# Reshaping a nanobody against a Pseudomonadota toxin

The target was a toxin from Pseudomonadota, possibly a single domain of it: MTRNFKLTPVAKEDLRSIWIYSFQNWGEAQADKYVTEIYNRFEWLADNPQIGKQRDDVEQGYFCFMQGSHLIFYICEGADIHIIGVLHKSMDVLNYFDS

The starting nanobody, numbered sequentially like the target: EVQLVESGGGLVQAGDSLRLSCTASGRIEGSILRAWFRQAPGKEREFVSVISTLRGRTDYADSVRGRFSISADSAKNTVYLQMNSLKPEDTAVYYCAVLDMDIDPDNGGITVSFHWGQGTQVTVSS

The predicted pose of the binder on its target:
Amino acid sequence: MTRNFKLTPVAKEDLRSIWIYSFQNWGEAQADKYVTEIYNRFEWLADNPQIGKQRDDVEQGYFCFMQGSHLIFYICEGADIHIIGVLHKSMDVLNYFDS
Amino acid sequence: EVQLVESGGGLVQAGDSLRLSCTASGRIEGSILRAWFRQAPGKEREFVSVISTLRGRTDYADSVRGRFSISADSAKNTVYLQMNSLKPEDTAVYYCAVLDMDIDPDNGGITVSFHWGQGTQVTVSS
């Protein structure tokens, strides 16, 4: 059974920014660990896309799931999911997607 | 392969300004974060600033916030670091970088790497 995820360019940028922030504050090992935990959640969400909270208030078809201090936003594409953003939980979600 | 060439370094006095440039050549597809780091003698390389070439979002180390400004010219594949109100503690070799993050489920996850330029010396005398 093939359940995969894809990342938008914006979501990749988010992960890189999270890594840089984490590196600055806690060093390379913790930055790697934190981003790896987010990556593992992407795999888990691809296998269990129904677990995320529907966020049609943001855009029809959007789902989110909180991992650590970040919200993972995704949409479903057939049997796969598409990760469209990874936002710090303190961020204004509507403003992030309106940019 | 990506190549990065820094320029604009030099010797200046405290309070002066300098503008560094970093021009990328070769393939930079998928590498959307451009950063500046610096390394003073006897110290570890430290983060200075970053810009997303996709959205233009920026961030800075606390030690330079308000004095340094990062920008990008996508048409020239060039990022700039405008350094104002320079201090002797800003003396360092400044490196530009492209951060690359490879996400490969078949290889066990995430690999993060930097592609570094050769560096440009900035010296601030009192």
């Amino acid at each position: 059974m093939t359940r995969n995820f894809k990342l938008t360019p914006v979501a990749k940028e988010d992960l890189r920014s999270i890594w840089i922030y984490s590196f600055q504050n806690w060093g390379e090992a913790q930055a790697d660990k934190y981003v790896t935990e987010i990556y593992n959640r992407f795999e888990w969400l691809a296998d269990n896309p129904q677990i995320g909270k529907q966020r049609d208030d943001v855009e029809q078809g959007y789902f989110c799931f909180m991992q650590g201090s970040h919200l993972i936003f995704y949409i479903c594409e057939g049997a796969d999911i598409h990760i469209i953003g990874v936002l710090h939980k303190s961020m204004d979600v509507l403003n992030y997607f309106d940019s | 392969e990506v190549q990065l060439v820094e320029s604009g370094g030099g010797l200046v006095q405290a309070g002066d300004s300098l503008r560094l440039s970093c021009t990328a050549s070769g393939r930079i597809e998928g590498s959307i974060l451009r950063a500046w780091f610096r390394q003073a003698p006897g110290k570890e390389r430290e983060f200075v600033s970053v810009i997303s070439t996709l959205r233009g979002r920026t961030d800075y180390a606390d030690s330079v916030r308000g004095r340094f400004s990062i920008s990008a010219d996508s048409a020239k594949n060039t990022v700039y670091l405008q350094m104002n109100s320079l201090k002797p503690e800003d003396t360092a070799v400044y490196y530009c970088a492209v951060l690359d993050m490879d996400i490969d489920p078949d290889n066990g996850g995430i690999t993060v790497s930097f592609h570094w330029g050769q560096g440009t010396q900035v010296t601030v005398s009192s």

All structures and rankings here come from computation, and no affinity was measured.

## The nonpolar surface around the target's Trp19

Round 1 put valine in place of the binder's Leu54, serine in place of Met101, leucine in place of Val112 and tryptophan in place of Phe114. It ranked worse than the starting baseline. No reliable complex emerged, but Met101 in CDR3 had lain against the target's Leu15, Arg16, Trp19 and Val35, a surface that small, polar serine would probably cover poorly.

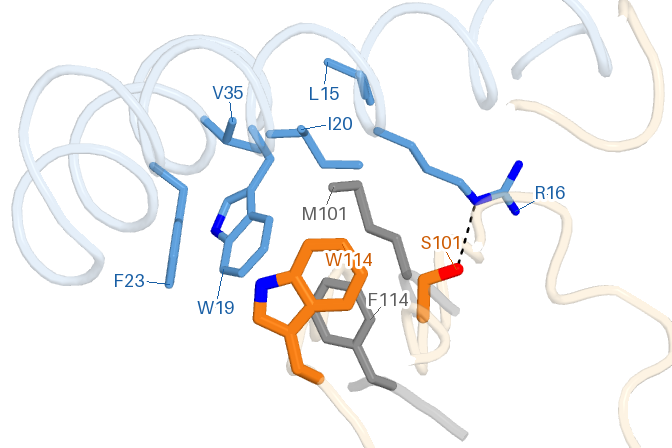
Serine in place of Met101 and tryptophan in place of Phe114 near the target's Trp19, with old side chains gray, new ones orange and target residues blue. In every panel, a dashed line is a polar contact in that particular model; the text goes by what most predictions agree on, which may be fewer bonds.

With tyrosine in place of both Leu33 and Gly109, round 2 ranked lower. Leu33 in CDR1 had rested on the target's Arg16 and Ile20, where a ring might not fit, though the new binding mode was too uncertain to tell.

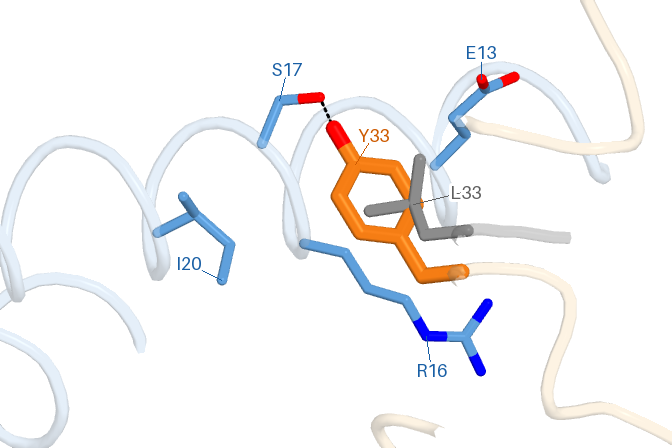
Tyrosine in place of Leu33, by the target's Arg16 and Ile20.

Round 3 tried arginine in place of Ser52, phenylalanine in place of both Leu54 and Leu99, and leucine in place of Ile103. It was predicted to impair binding. Ser52 in CDR2 had hydrogen-bonded to the target's Glu13, and arginine, despite its complementary charge, may have been too long. The model settled on no clear arrangement.

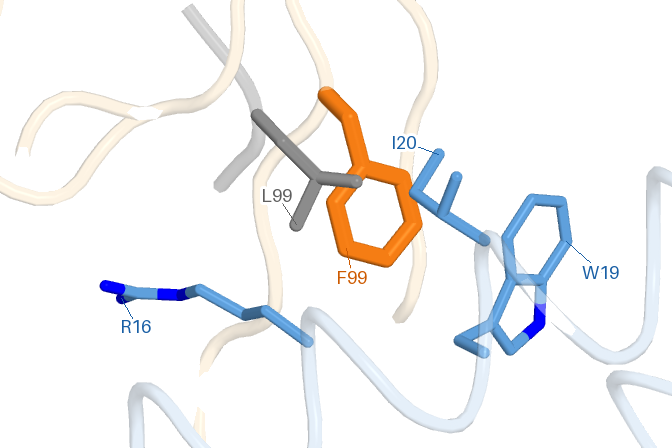
Phenylalanine in place of Leu99, by the target's Arg16, Trp19 and Ile20.

## The rim near the target's Tyr39

Lysine in place of Arg55, methionine in place of Pro105, serine in place of Gly109 and threonine in place of Ile110 ranked worse in round 4. The docking became uncertain. Only Ile110 had made substantial contact, with the target's Val35 and Tyr39, and threonine offered them less nonpolar surface.

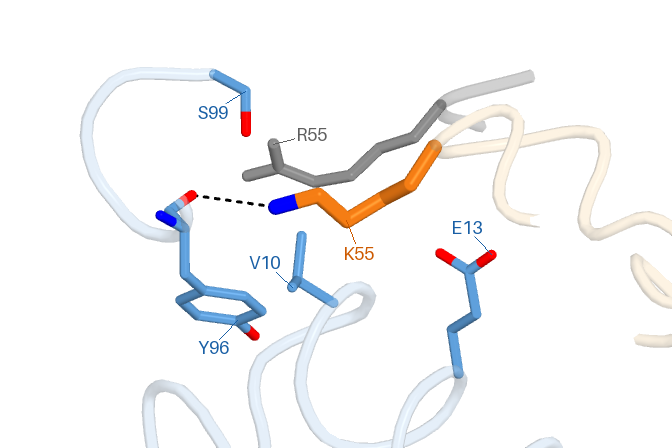
Lysine in place of Arg55, near the target's Val10, Glu13 and Tyr96.

Round 5 placed tryptophan in place of both Ile32 and Gly109, isoleucine in place of Pro105 and tyrosine in place of Val112, and ranked lower. Ile32 had touched the target's Glu13, and Val112 its Trp19. The added bulk may have crowded the interface, which could no longer be modelled reliably.

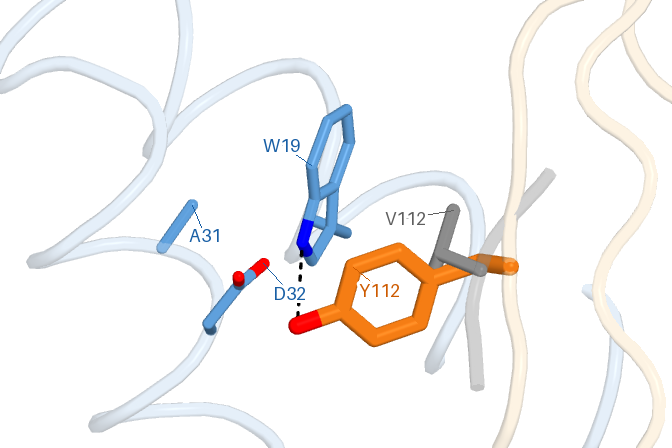
Tyrosine in place of Val112, beside the target's Trp19.

Round 6, with glutamate in place of Asp100 and leucine in place of Pro105, also ranked worse. The original residues had only grazed the target, at Arg16 and at Tyr39 and Glu43 respectively. Those contacts did not explain the result, and the variant's placement was unclear.

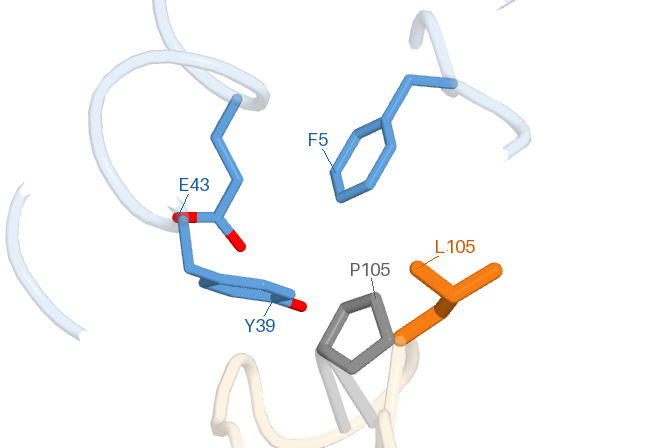
Leucine in place of Pro105, near the target's Tyr39 and Glu43.

## The helix carrying the target's Glu13 and Arg16

In round 7, tyrosine in place of each of Leu99, Asp100 and Met101, with valine in place of Asp104, ranked far lower. No dependable structure resulted. A row of rings may have overfilled the space by the target's Arg16 and Trp19, and CDR3 also lost negative charge near that arginine.

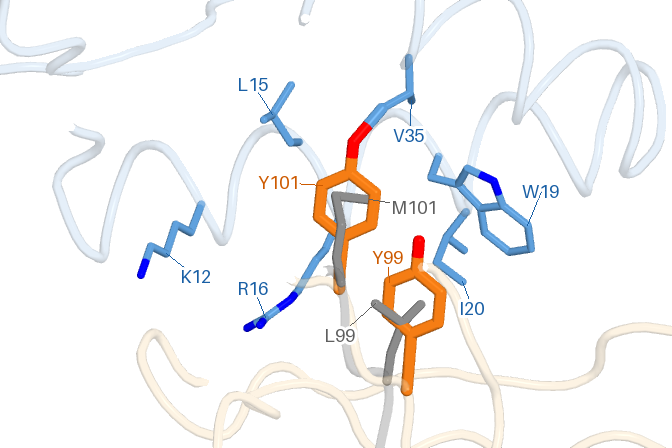
Tyrosine in place of Leu99 and Met101, around the target's Arg16 and Trp19.

Round 8 combined arginine in place of both Leu33 and Ile110, alanine in place of Ser52 and tryptophan in place of Phe114. It ranked worse. Its orientation was unresolved, but the arginines put charge where nonpolar side chains had packed, and Arg33 may have been repelled by the target's Arg16.

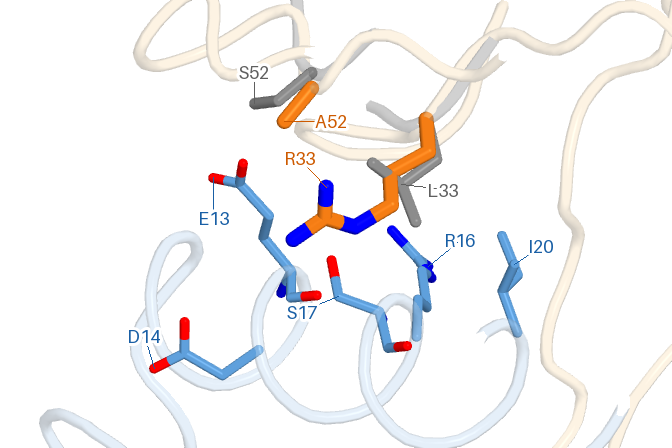
Arginine in place of Leu33 and alanine in place of Ser52, overlaid on the earlier design's pose near the target's Glu13 and Arg16.

Round 9 paired alanine in place of Ser52 with threonine in place of Val112. It ranked far better and became the baseline. Ala52 gave up the hydrogen bond to the target's Glu13 but still packed there, while Thr112 stayed against the target's Trp19.

The gains appeared in CDR1. The binder's Glu29 formed a salt bridge with the target's Arg16, and Ser31 met Glu13 and made a backbone hydrogen bond with Arg16, although Leu99 lost its packing on that arginine. The swaps may have let the loops settle differently, but neither could be credited alone.

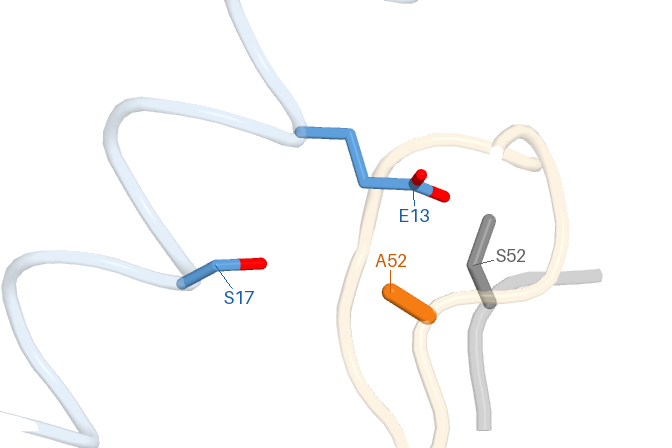
Alanine in place of Ser52, by the target's Glu13 and Ser17.

Glutamine in place of Asp100 and tyrosine in place of Met101 ranked far worse in round 10. In the new baseline, both original residues held the target's Arg16, Asp100 by a salt bridge and Met101 by packing and a backbone hydrogen bond. Neutral glutamine could not supply that charge, and no convincing complex formed.

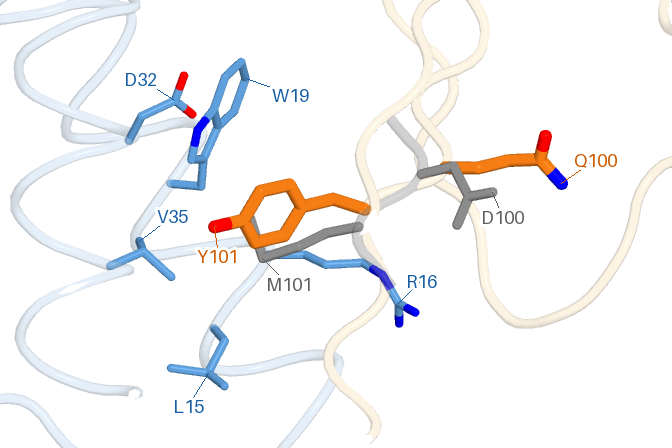
Glutamine in place of Asp100 and tyrosine in place of Met101, near the target's Arg16 and Trp19.

Round 11 used tryptophan in place of both Ile32 and Gly109, asparagine in place of Leu54 and aspartate in place of Met101. It ranked far lower, without a trustworthy docking. Leu54 had covered the target's Pro9 and Val10, and Met101 its Leu15, Trp19 and Val35, all surfaces likely to suit polar replacements poorly.

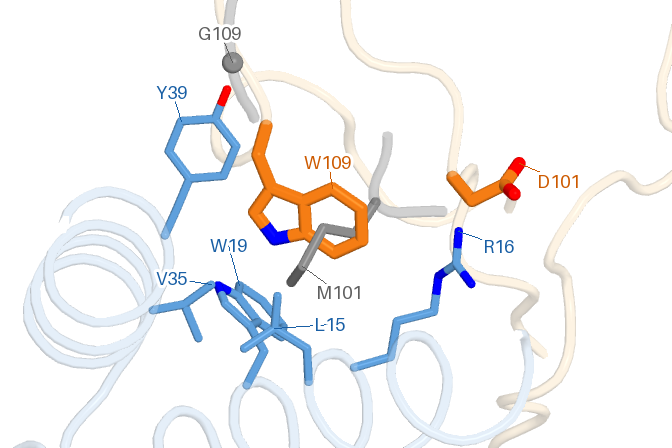
Aspartate in place of Met101 and tryptophan in place of Gly109, overlaid on the earlier design's pose near the target's Trp19 and Tyr39.

Round 12 brought leucine in place of Glu29, glutamate in place of Gly30, leucine in place of Ile103 and valine in place of Asp104. It was predicted to impair binding greatly. Leu29 lost glutamate's salt bridges to the target's Lys12 and Arg16, and the binder's Asp100 also released Arg16. New bonds, from Val104's backbone to the target's Tyr39 and from the binder's Arg57 to the target's Asp14, apparently did not compensate.

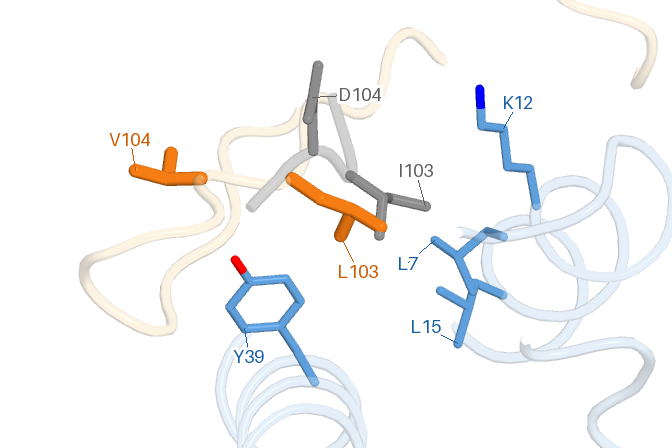
Leucine in place of Ile103 and valine in place of Asp104, near the target's Leu7, Leu15 and Tyr39.

## CDR3 across the target's Arg16, Trp19 and Ile20

With phenylalanine in place of Leu99 and valine in place of Ile103, round 13 ranked higher, and both swaps entered the baseline. Phe99 kept leucine's contacts with the target's Trp19 and Ile20 and also reached Arg16, which gained a salt bridge from the binder's Asp102. Shorter Val103 withdrew from the target's Leu7, Lys12 and Leu15, retaining Tyr39. A firmer hold on Arg16 plausibly outweighed the lost packing.

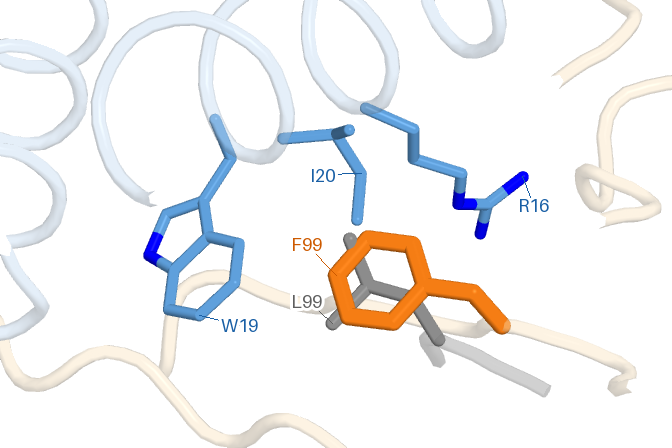
Phenylalanine in place of Leu99, against the target's Arg16, Trp19 and Ile20.

Round 14 put leucine back in place of Phe99, with glutamate in place of Asp100, and ranked far worse. The complex was poorly defined. Besides removing the ring, it lengthened the acid paired with the target's Arg16, so keeping the charge was not enough in this combination.

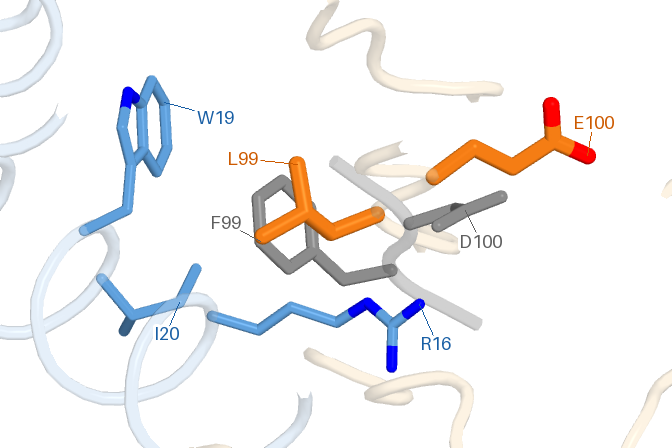
Leucine in place of Phe99 and glutamate in place of Asp100, near the target's Arg16 and Trp19.

Glycine in place of Ser31, isoleucine in place of Leu33, valine in place of Ala52 and phenylalanine in place of Met101 ranked far lower in round 15. Glycine removed a hydroxyl that had bonded to the target's Arg16, and the other swaps changed the shape of side chains lying along the same helix. With no clear binding mode, the cause stayed open.

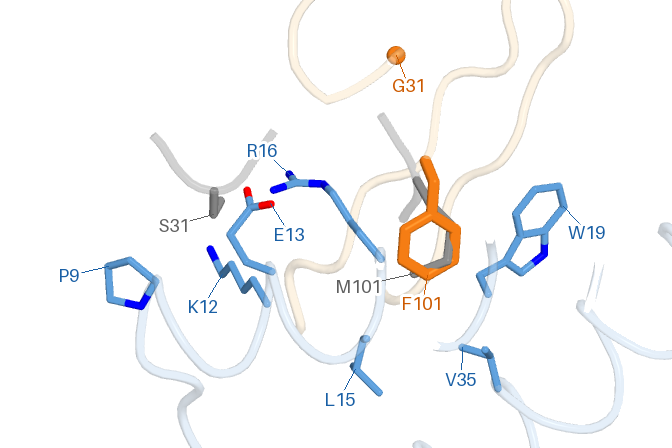
Glycine in place of Ser31 and phenylalanine in place of Met101, near the target's Glu13, Arg16 and Trp19.

Round 16 tried alanine in place of Asp100 and serine in place of Thr112, and ranked far worse. Neither smaller residue kept steady contact, so Asp100's salt bridge to the target's Arg16 and Thr112's packing on its Trp19 both vanished. The binder's Glu29 lost its bridge to Arg16 too, and a new one from Asp102 to the target's Lys12 seemed a poor exchange.

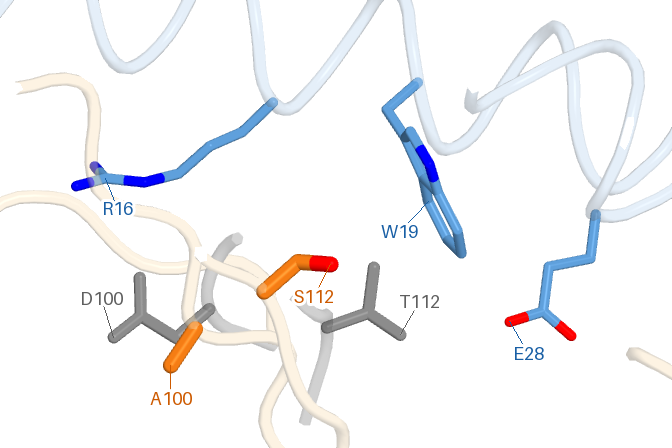
Alanine in place of Asp100 and serine in place of Thr112, near the target's Arg16 and Trp19.

In round 17, valine in place of Phe99 and isoleucine in place of Met101 were predicted to impair binding severely. Val99 reached only the target's Ile20, while Ile101 lost the target's Leu15 and Val35 and the backbone hydrogen bond with Arg16. The binder's Asp102 also let go of Arg16. These short, branched side chains were nonpolar but apparently lacked the reach.

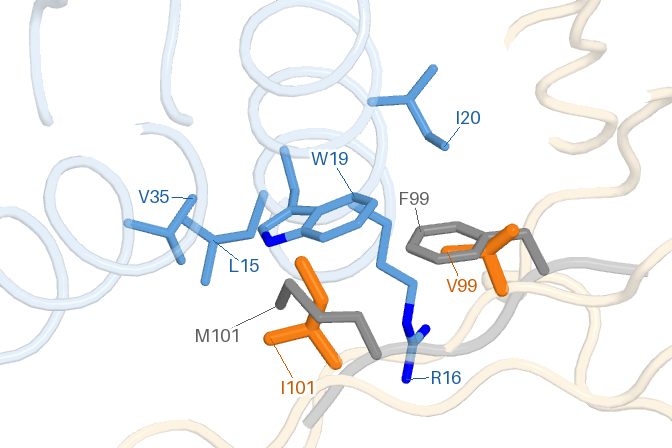
Valine in place of Phe99 and isoleucine in place of Met101, by the target's Leu15, Trp19, Ile20 and Val35.

## CDR2 and the flanks of the site

Round 18 introduced aspartate in place of Gly30, glutamate in place of Leu33, histidine in place of Ala52 and leucine in place of Arg55. It ranked far lower and could not be positioned reliably. Arg55 had packed against the target's Val10 and Tyr96 and hydrogen-bonded to Tyr96's backbone, which leucine's side chain could not do. Histidine may also have been too large beside the target's Glu13.

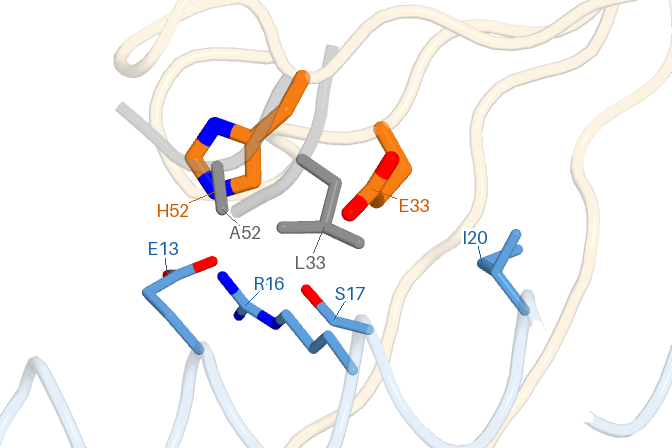
Glutamate in place of Leu33 and histidine in place of Ala52, near the target's Glu13 and Arg16.

Round 19 combined alanine in place of Ile32, leucine in place of Thr53, lysine in place of Gly108 and valine in place of Ile110. It ranked better, and all were kept. Where glycine had made no steady contact, Lys108 lay along the target's Tyr39, made a backbone hydrogen bond with Thr36 and formed a salt bridge with Glu43.

Ala32 still only brushed the target's Arg16, Leu53 kept the backbone hydrogen bond with Glu13, and Val110 retained Asp32 but lost Val35. The binder's Arg57 also gained contact with the target's Met91. Lysine's long, charged chain was the likeliest contributor, though it was never tested alone.

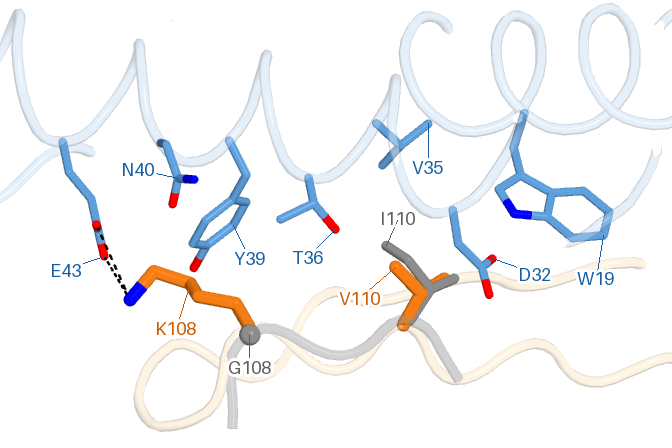
Lysine in place of Gly108 and valine in place of Ile110, near the target's Asp32, Thr36, Tyr39 and Glu43.

## What the target wants

The best design came from round 19 and carried Ala32, Ala52, Leu53, Phe99, Val103, Lys108, Val110 and Thr112. It ranked far above the start, with a confidently predicted interface: EVQLVESGGGLVQAGDSLRLSCTASGRIEGSALRAWFRQAPGKEREFVSVIALLRGRTDYADSVRGRFSISADSAKNTVYLQMNSLKPEDTAVYYCAVFDMDVDPDNKGVTTSFHWGQGTQVTVSS

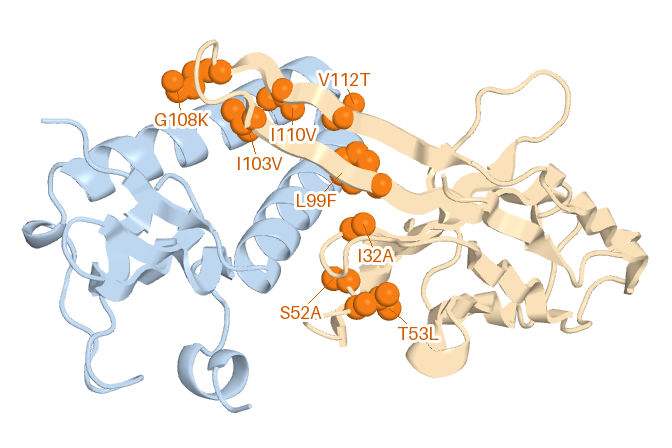
The final complex, with the target pale blue, the binder pale orange and side chains that differ from the start as orange spheres.

The predictions favor surrounding the target's Arg16 with acids at binder positions 29, 100 and 102, supported by the hydroxyl of Ser31. The nonpolar surface formed by the target's Leu15, Trp19, Ile20 and Val35 appears to suit phenylalanine at 99 and long, flexible methionine at 101, with the binder's Leu33 and Thr112 alongside.

In CDR2, they favor small alanine at 52 against the target's Glu13, leucine at 54 over its Pro9 and Val10, and arginine at 55 between its Asp14 and Tyr96. At the rim, lysine at 108 suits the target's Tyr39 and Glu43.

The predictions discourage larger residues at 52, bulk at 109, loss of the acids around the target's Arg16, and each replacement tried for the binder's Leu33, Asp100 or Met101. Because swaps always came in groups, these preferences remain inferences.